# Shaping a minibinder against a restriction enzyme domain

A tyrosine sits on a helix of our target, its aromatic ring among neighbours that include arginines, a valine and a methionine. The target is a bacterial type I restriction enzyme R protein N-terminal domain-containing protein.

Target sequence: MKPDETNPDIIVDFITGESVPHVGPEINRQRMERYLVEERGYRREEILVDAPIAIDIDGETYRSTVDLVVRIDERPLIAIKCAAGSLGSREREIVSAARLLADSPLPLAVVSDGSDAKVLDGGSGKKRGSGMAAIPSREEAVVMAQADPLPPVPADRLAREKLVFRSYDSMNVNVRSREK

Our starting helical minibinder, 69 residues long: MTKEERLAKLDVELIEYQALYDHLKSNFDEFMRRVGPNDPERAREGREALRLVQKAIDEIKERQRRVAQ

Structure prediction before any mutation:
């Protein structure tokens, strides 16, 4: 086996097989992808990498991605933010994403650095658990997928969630750029 | 909904938006200290995010004034 270069510019994504830049928390995302498949039992096709999200604010569309979305039978259940810094500062962001990705809030929102995680209720935003093991197994997610959807977010609350998401997403200050 | 209930709801919204603004401003100042001059596009996006939240705060304050009449 050849040794890796000390600072590779490119990582091969575990789920998609595509080359992605080694910037920011990308290594943490790769750890999460492996964890979901190898330790929690999800199939690769059940994990959407860079899940698209688009929101309309003041007549303009803001487009971005959510790091990972877990789906069972095409029903999105868990939105995951892969962070490199404090997990607490990203909780509100990923909860807002869970409320915006579908017609009803996804049941769970997760923020993780690949070693630790916070698992939050996607509807209420309240903590459901801490640690990587708090992320549901595939078997638990299959049960979740059979439950009734959470109530839709009221329209006035939805406008607020859009501002929350855009604000945190556009100001993602955990920069991984190398100083020259 | 009564006048008092409407004003109380607006107060809760205002508190939430103000807290969002304060958090974003803190994050933006940290970004500007570490990276900002080297990433002007993200600096512009951050300023726009703060502007949008301030606009929402101003609109809530205007609604409070109208309801309070």
């Amino acid at each position: 086996m050849k040794p890796d270069e000390t600072n590779p510019d490119i990582i091969v994504d575990f789920i998609t097989g595509e080359s992605v830049p080694h910037v920011g928390p990308e290594i943490n995302r790769q750890r999460m992808e492996r964890y979901l498949v190898e330790e929690r039992g999800y199939r690769r096709e059940e994990i959407l990498v860079d899940a698209p999200i688009a929101i309309d604010i003041d007549g303009e569309t803001y487009r971005s991605t959510v790091d990972l979305v877990v789906r069972i039978d095409e029903r999105p259940l868990i939105a995951i933010k892969c962070a490199a810094g404090s997990l607490g500062s990203r909780e509100r962001e990923i909860v807002s994403a869970a409320r915006l990705l579908a017609d009803s809030p996804l049941p769970l929102a997760v923020v993780s650095d690949g070693s630790d995680a916070k698992v939050l209720d996607g509807g209420s935003g309240k903590k459901r658990g801490s640690g990587m093991a708090a992320i549901p197994s595939r078997e638990e997610a299959v049960v979740m997928a059979q439950a009734d959807p959470l109530p839709p977010v009221p329209a006035d609350r939805l406008a607020r969630e859009k501002l929350v998401f855009r604000s945190y997403d556009s100001m993602n200050v955990n920069v991984r750029s190398r100083e020259k | 909904m009564t006048k008092e209930e409407r004003l109380a709801k607006l107060d809760v919204e205002l508190i939430e938006y103000q807290a969002l603004y304060d958090h974003l401003k803190s994050n933006f100042d940290e970004f500007m200290r570490r990276v900002g001059p080297n990433d002007p596009e993200r600096a512009r996006e951050g300023r726009e995010a703060l502007r949008l939240v301030q606009k929402a705060i101003d609109e809530i304050k205007e609604r409070q004034r109208r309801v309070a009449q």

Every structure here is a computational prediction, and every outcome is calculated from its interface rather than measured. All substitutions are in the binder, and each mutant is built on the running best and compared with it.

## 1. Position 16

What does aspartate in place of Glu16 do on helix 1?

Result: Predicted binding is about the same, so Glu16 stays. The shorter acid trades a salt bridge with target Arg160 for one with target Arg92, plausibly an even exchange. Binder Leu50 also picks up target Met171.

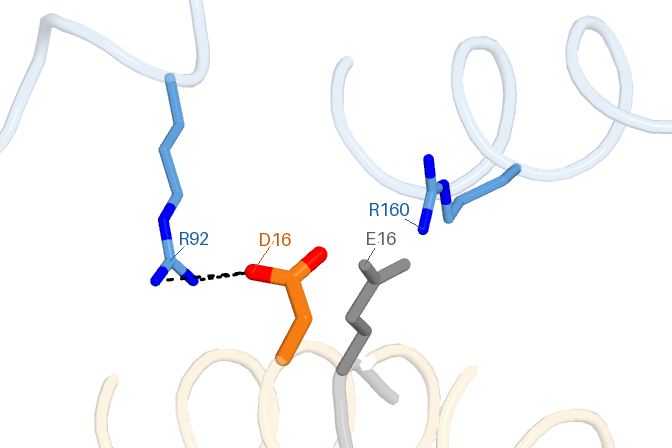
Aspartate (orange) in place of Glu16 (gray), with target Arg92 and Arg160 in blue. In every panel, a dashed line is a polar contact in that particular model; the text goes by what most predictions agree on, which may be fewer bonds.

## 2. Position 42

What about glutamate in place of Arg42, on helix 2?

Result: The modelled interaction gets far weaker. Arginine donates a hydrogen bond to the backbone of target Asn172. Glutamate cannot, which may explain the loss, although the mutant's placement is uncertain.

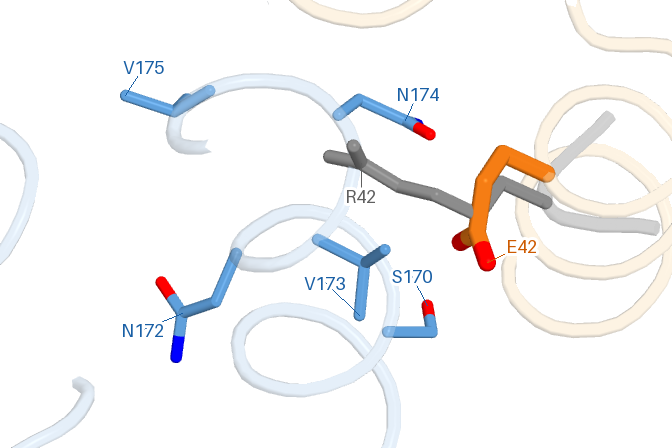
Glutamate in place of Arg42, with target Ser170, Asn172 and Val173.

## 3. Positions 17 and 42

Suppose we combine phenylalanine in place of Tyr17 with aspartate in place of Arg42?

Result: This mutant is predicted to bind more weakly. Tyr17 lies against target Arg160 and Leu163, but neither new residue can be located reliably. An acid at 42 is again suspect, though the two effects cannot be separated.

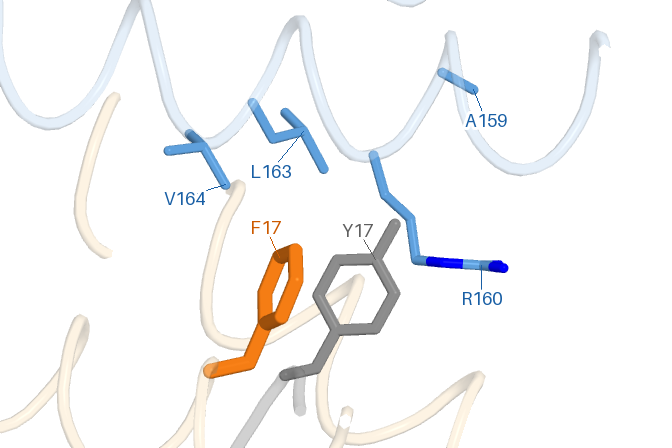
Phenylalanine in place of Tyr17, with target Arg160 and Leu163.

## 4. Position 52

How does serine in place of Leu52 fare on helix 2?

Result: Predicted binding weakens. Leucine rests against target Arg166, and a small polar serine probably covers less of that long side chain. Its actual contacts are unresolved.

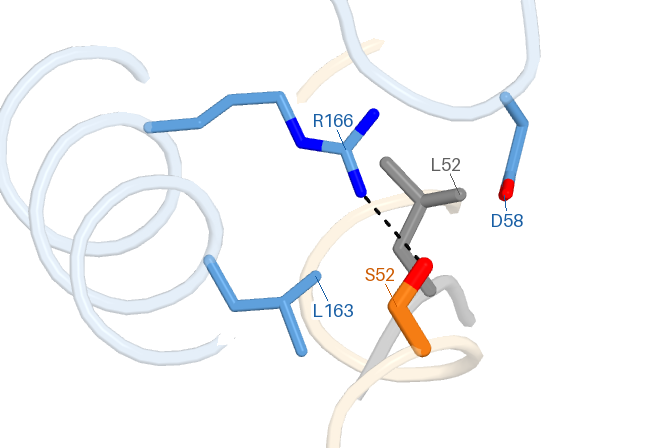
Serine in place of Leu52, with target Asp58, Leu163 and Arg166.

## 5. Positions 9 and 56

What follows from glutamine in place of Lys9 and leucine in place of Ala56?

Result: The modelled interaction weakens. Glutamine cannot keep lysine's salt bridge to target Asp156, and leucine adds bulk where alanine grazes target Leu163. Without a dependable structure, either could be responsible.

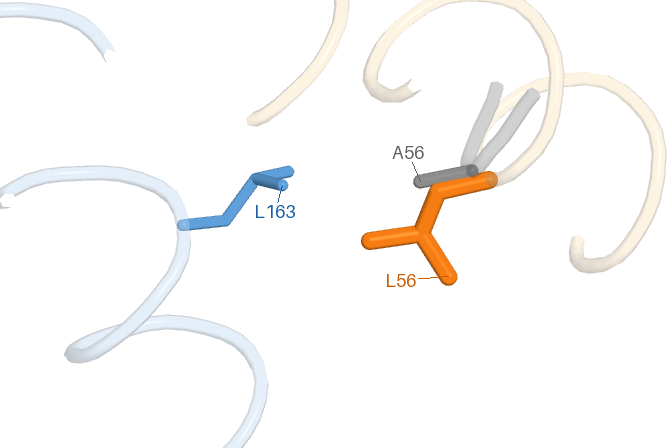
Leucine in place of Ala56, with target Leu163.

## 6. Position 49

And glutamine in place of Ala49, on helix 2?

Result: The mutant is expected to bind more weakly. Alanine sits against target Ser167, perhaps leaving little room for a longer side chain, though the new arrangement is unclear.

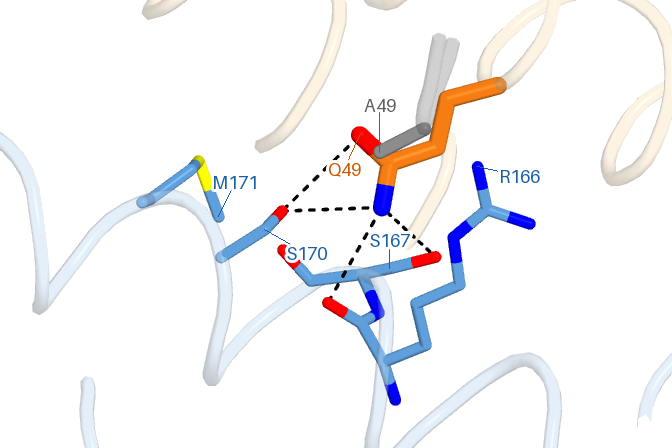
Glutamine in place of Ala49, with target Arg166, Ser167 and Ser170.

## 7. Positions 16 and 49

What happens with tyrosine in place of Glu16 and glutamate in place of Ala49?

Result: Predicted binding is far weaker. The pair removes the acid that bridges to target Arg160 and adds bulk and charge beside target Ser167. Both could hurt, but the complex is too uncertain to say.

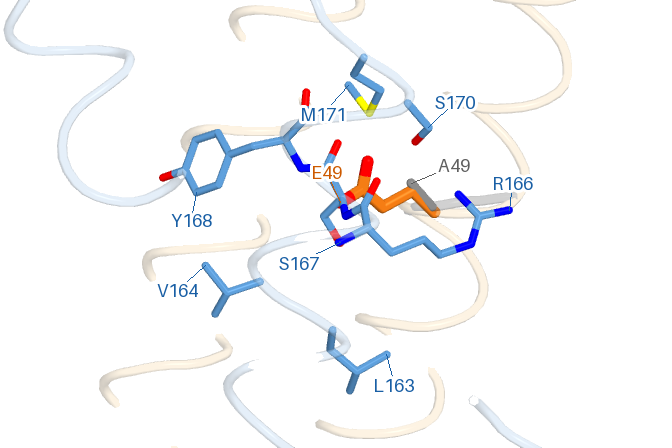
Glutamate in place of Ala49, overlaid on the earlier design's pose, with target Arg166 and Ser167.

## 8. Position 42

How does lysine in place of Arg42 compare?

Result: The modelled interaction is essentially unchanged, and Arg42 stays. Lysine loses the backbone hydrogen bond and only brushes target Ser170, Met171 and Asn172. Set beside glutamate, this suggests that charge matters more here than that particular bond.

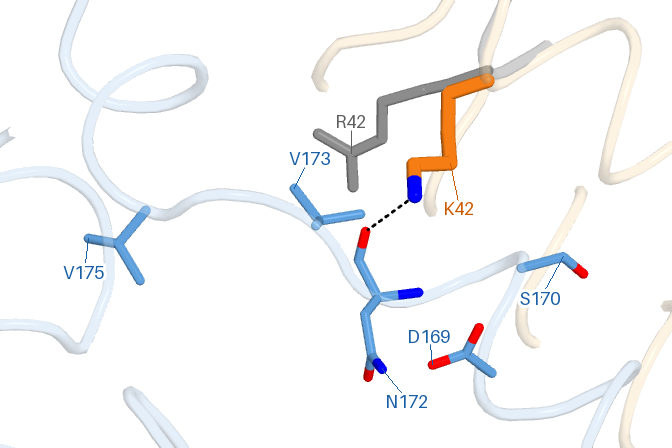
Lysine in place of Arg42, with target Asp169, Ser170 and Asn172.

## 9. Position 38

What does aspartate in place of Asn38 bring?

Result: Predicted binding holds level, so the substitution is not kept. Asparagine only skims target Glu179 and aspartate finds no lasting partner, as we might expect at the periphery.

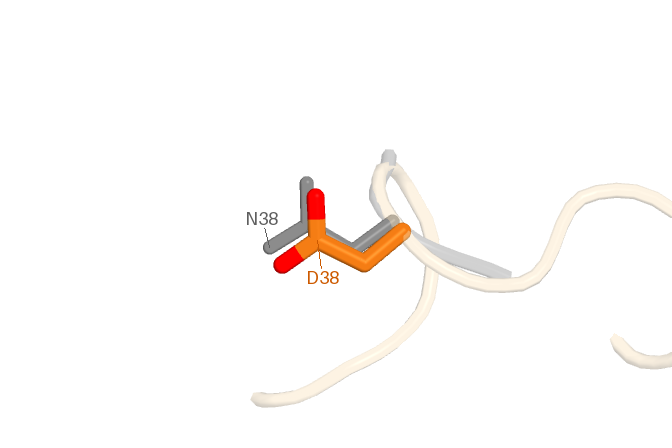
Aspartate in place of Asn38, with the old binder overlaid on the new pose.

## 10. Positions 20 and 34

What if helix 1 carries tyrosine in place of both Leu20 and Arg34?

Result: Weaker binding is predicted, and the starting design remains the running best. Leu20 nestles against target Val164 and Tyr168, whereas Arg34 hardly reaches target Glu179. Crowding at 20 is a reasonable guess, but neither ring is placed with confidence.

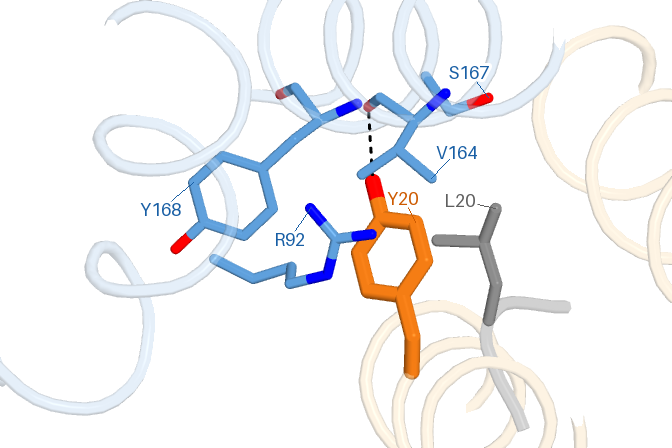
Tyrosine in place of Leu20, with target Val164 and Tyr168.

## 11. Position 31

How about methionine in place of Phe31, on helix 1?

Result: The modelled interaction gets stronger, making this the running best. Both side chains contact target Val173, and flexible methionine may fit it more comfortably. Binder Asp39 also gains a salt bridge to target Arg176, although that arginine now lies near the like charge of binder Arg42.

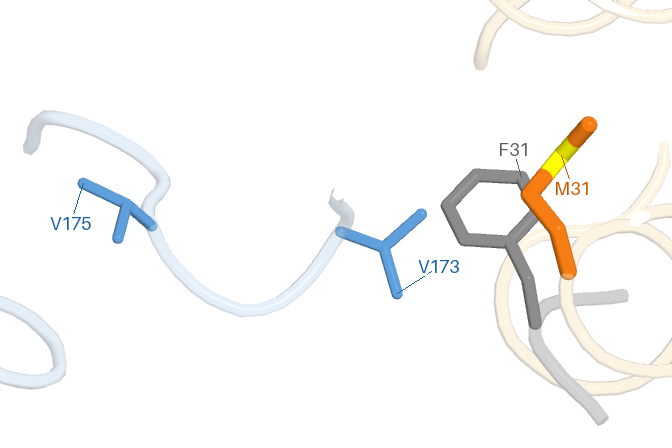
Methionine in place of Phe31, with target Val173 and Val175.

## 12. Position 27

One helical turn away, what does leucine in place of Asn27 do?

Result: The mutant is predicted to bind more tightly, and we carry it forward. Asparagine scarcely meets target Tyr168 and Met171, while leucine presses against the tyrosine, whose ring probably suits a nonpolar partner. Binder His23 gains contact with target Ser89, and binder Glu16 stops packing against target Arg160.

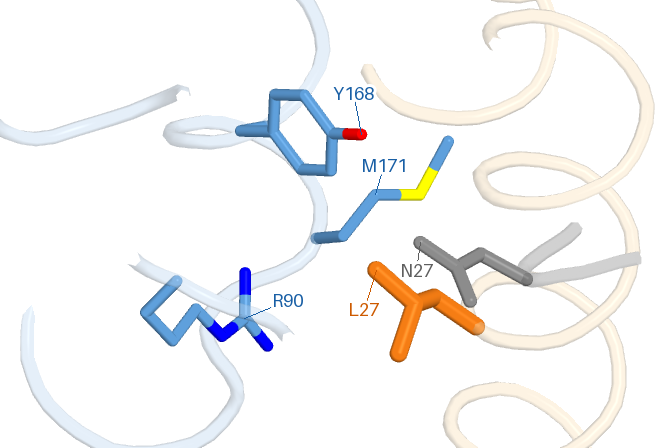
Leucine in place of Asn27, with target Arg90, Tyr168 and Met171.

## 13. Positions 42 and 45

Suppose lysine in place of Arg42 comes with glutamine in place of Glu45?

Result: Predicted binding tightens, and both are kept. Lysine holds the hydrogen bond to the target's Asn172 backbone while shedding arginine's contacts with target Val173 and Arg176, perhaps easing repulsion. Glutamine turns a salt bridge with target Arg166 into a hydrogen bond. Lysine alone makes little difference in mutant 8, but the background differs, so we cannot simply credit glutamine.

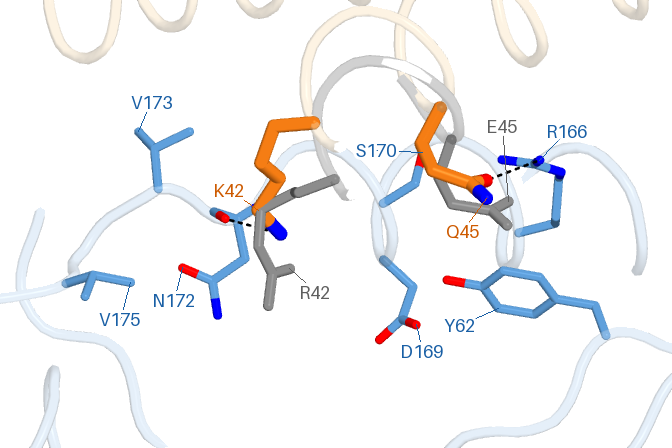
Lysine in place of Arg42 and glutamine in place of Glu45, with target Arg166 and Asn172.

## 14. Positions 45 and 48

What about methionine in place of both Gln45 and Glu48?

Result: The modelled interaction becomes far weaker. Met45 reaches target Tyr62 and has a backbone hydrogen bond with target Arg166, while Met48 touches that arginine as glutamate does. Losing two polar side chains beside a positive charge may be the cost.

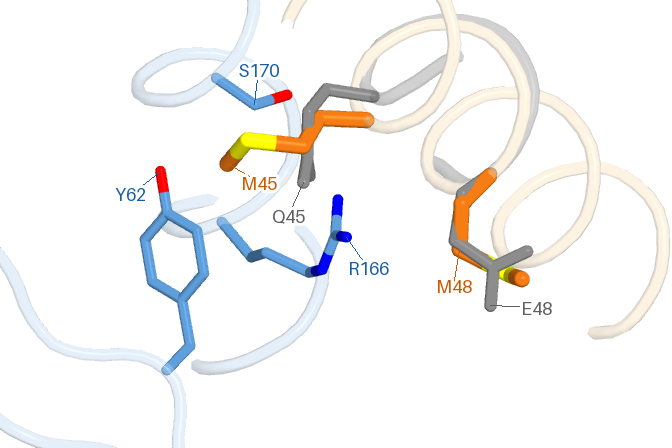
Methionine in place of Gln45 and Glu48, with target Tyr62 and Arg166.

## 15. Position 9

What does tyrosine in place of Lys9 change, early in helix 1?

Result: Predicted binding hardly moves, and Lys9 stays. The salt bridge to target Asp156 gives way to glancing contact with target Asp156 and Arg157, suggesting that this bridge contributes little.

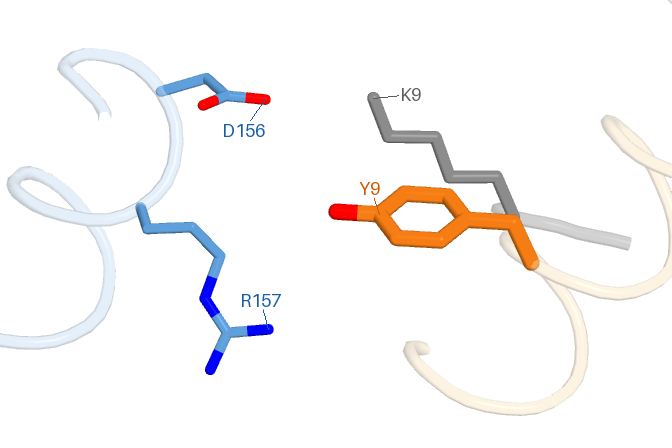
Tyrosine in place of Lys9, with target Asp156 and Arg157.

## 16. Position 52

How does glutamine in place of Leu52 fare?

Result: It is predicted to bind more weakly. Leucine now contacts target Asp58 and Leu163, and glutamine keeps only the latter. Binder Gln45 loses its hydrogen bond to target Arg166, and binder Lys55 its salt bridge to target Asp58. As with serine, a polar residue seems a poor stand-in.

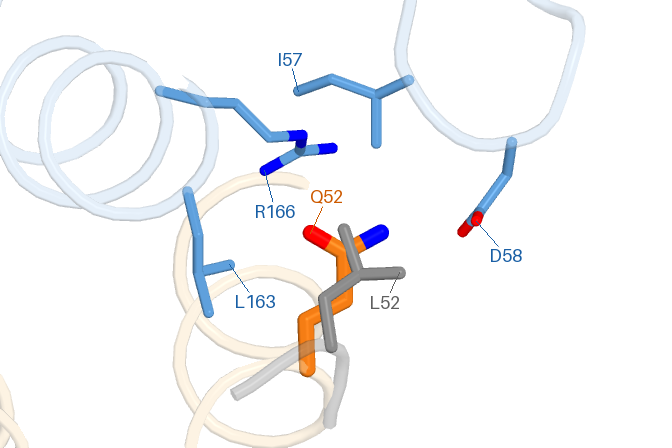
Glutamine in place of Leu52, with target Ile57, Asp58, Leu163 and Arg166.

## 17. Positions 13 and 24

What comes of valine in place of Glu13 and alanine in place of Leu24, both on helix 1?

Result: The modelled interaction strengthens, giving a new running best. Valine meets target Arg160, where glutamate has no steady partner. Alanine gives up most of leucine's contact with target Ser167, Tyr168 and Met171.

Binder Leu20 adds target Leu163 and Ser167, and binder Glu16 bridges to target Arg92, while binder Ala49 and Leu52 release target Ser167 and Leu163, respectively. Helix 1 may be settling closer, but neither substitution is tested alone.

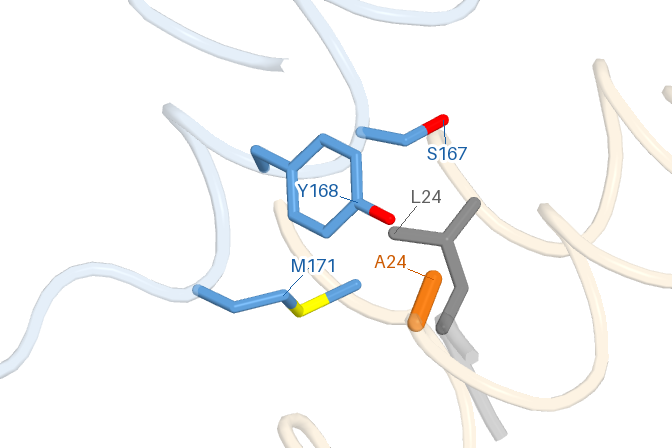
Alanine in place of Leu24, with target Ser167, Tyr168 and Met171.

## 18. Positions 20 and 27

What about glutamate in place of Leu20 with isoleucine in place of Leu27?

Result: Predicted binding weakens. Isoleucine preserves contact with target Tyr168 and Met171, so suspicion falls on glutamate, which bridges to target Arg92 and touches target Arg160 but loses target Leu163, Ser167 and Tyr168. Among other shifts, binder Glu16 loses its own bridge to that Arg92, and binder Val13 leaves target Arg160.

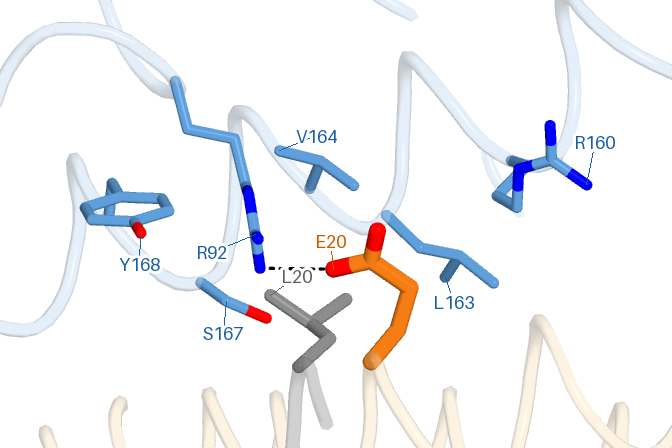
Glutamate in place of Leu20, with target Arg92, Val164 and Tyr168.

## What does this target want?

The best design overall is mutant 17, predicted to bind far more tightly than the start, with a confidently modelled interface. It carries Val13, Ala24, Leu27, Met31, Lys42 and Gln45.

Final sequence: MTKEERLAKLDVVLIEYQALYDHAKSLFDEMMRRVGPNDPEKARQGREALRLVQKAIDEIKERQRRVAQ

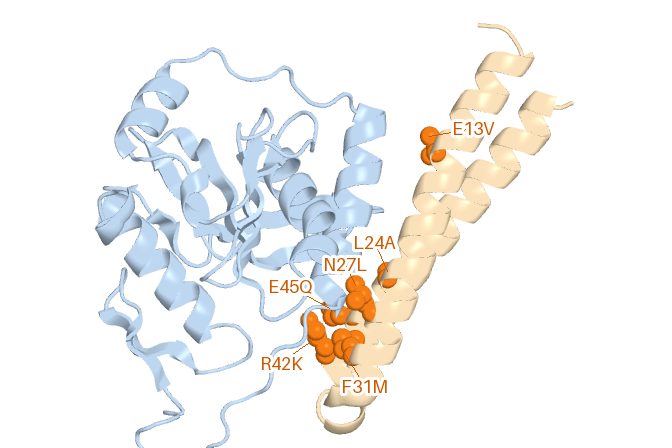
The final complex, with the target pale blue, the binder pale orange and the substituted side chains as orange spheres.

The predictions favor a largely nonpolar stripe on binder helix 1. Val13 and Tyr17 cover target Arg160, Leu20 and Leu27 flank target Tyr168, and Phe28 and Met31 meet target Met171, with Met31 also reaching target Val173. Polar contacts accompany the stripe: binder His23 hydrogen-bonds to target Tyr168, and binder Glu16 pairs with target Arg92 and Arg160.

On binder helix 2, they favor a positive residue at 42 near the target's Asn172 backbone, a polar partner for target Arg166 at 45, a small residue at 49 and leucine at 52, with Lys55 bridging to target Asp58. They argue against an acid at 42, longer polar side chains at 49 and polar ones at 52. On evidence from paired substitutions only, they also discourage tyrosine or glutamate at 20 and methionines at both 45 and 48.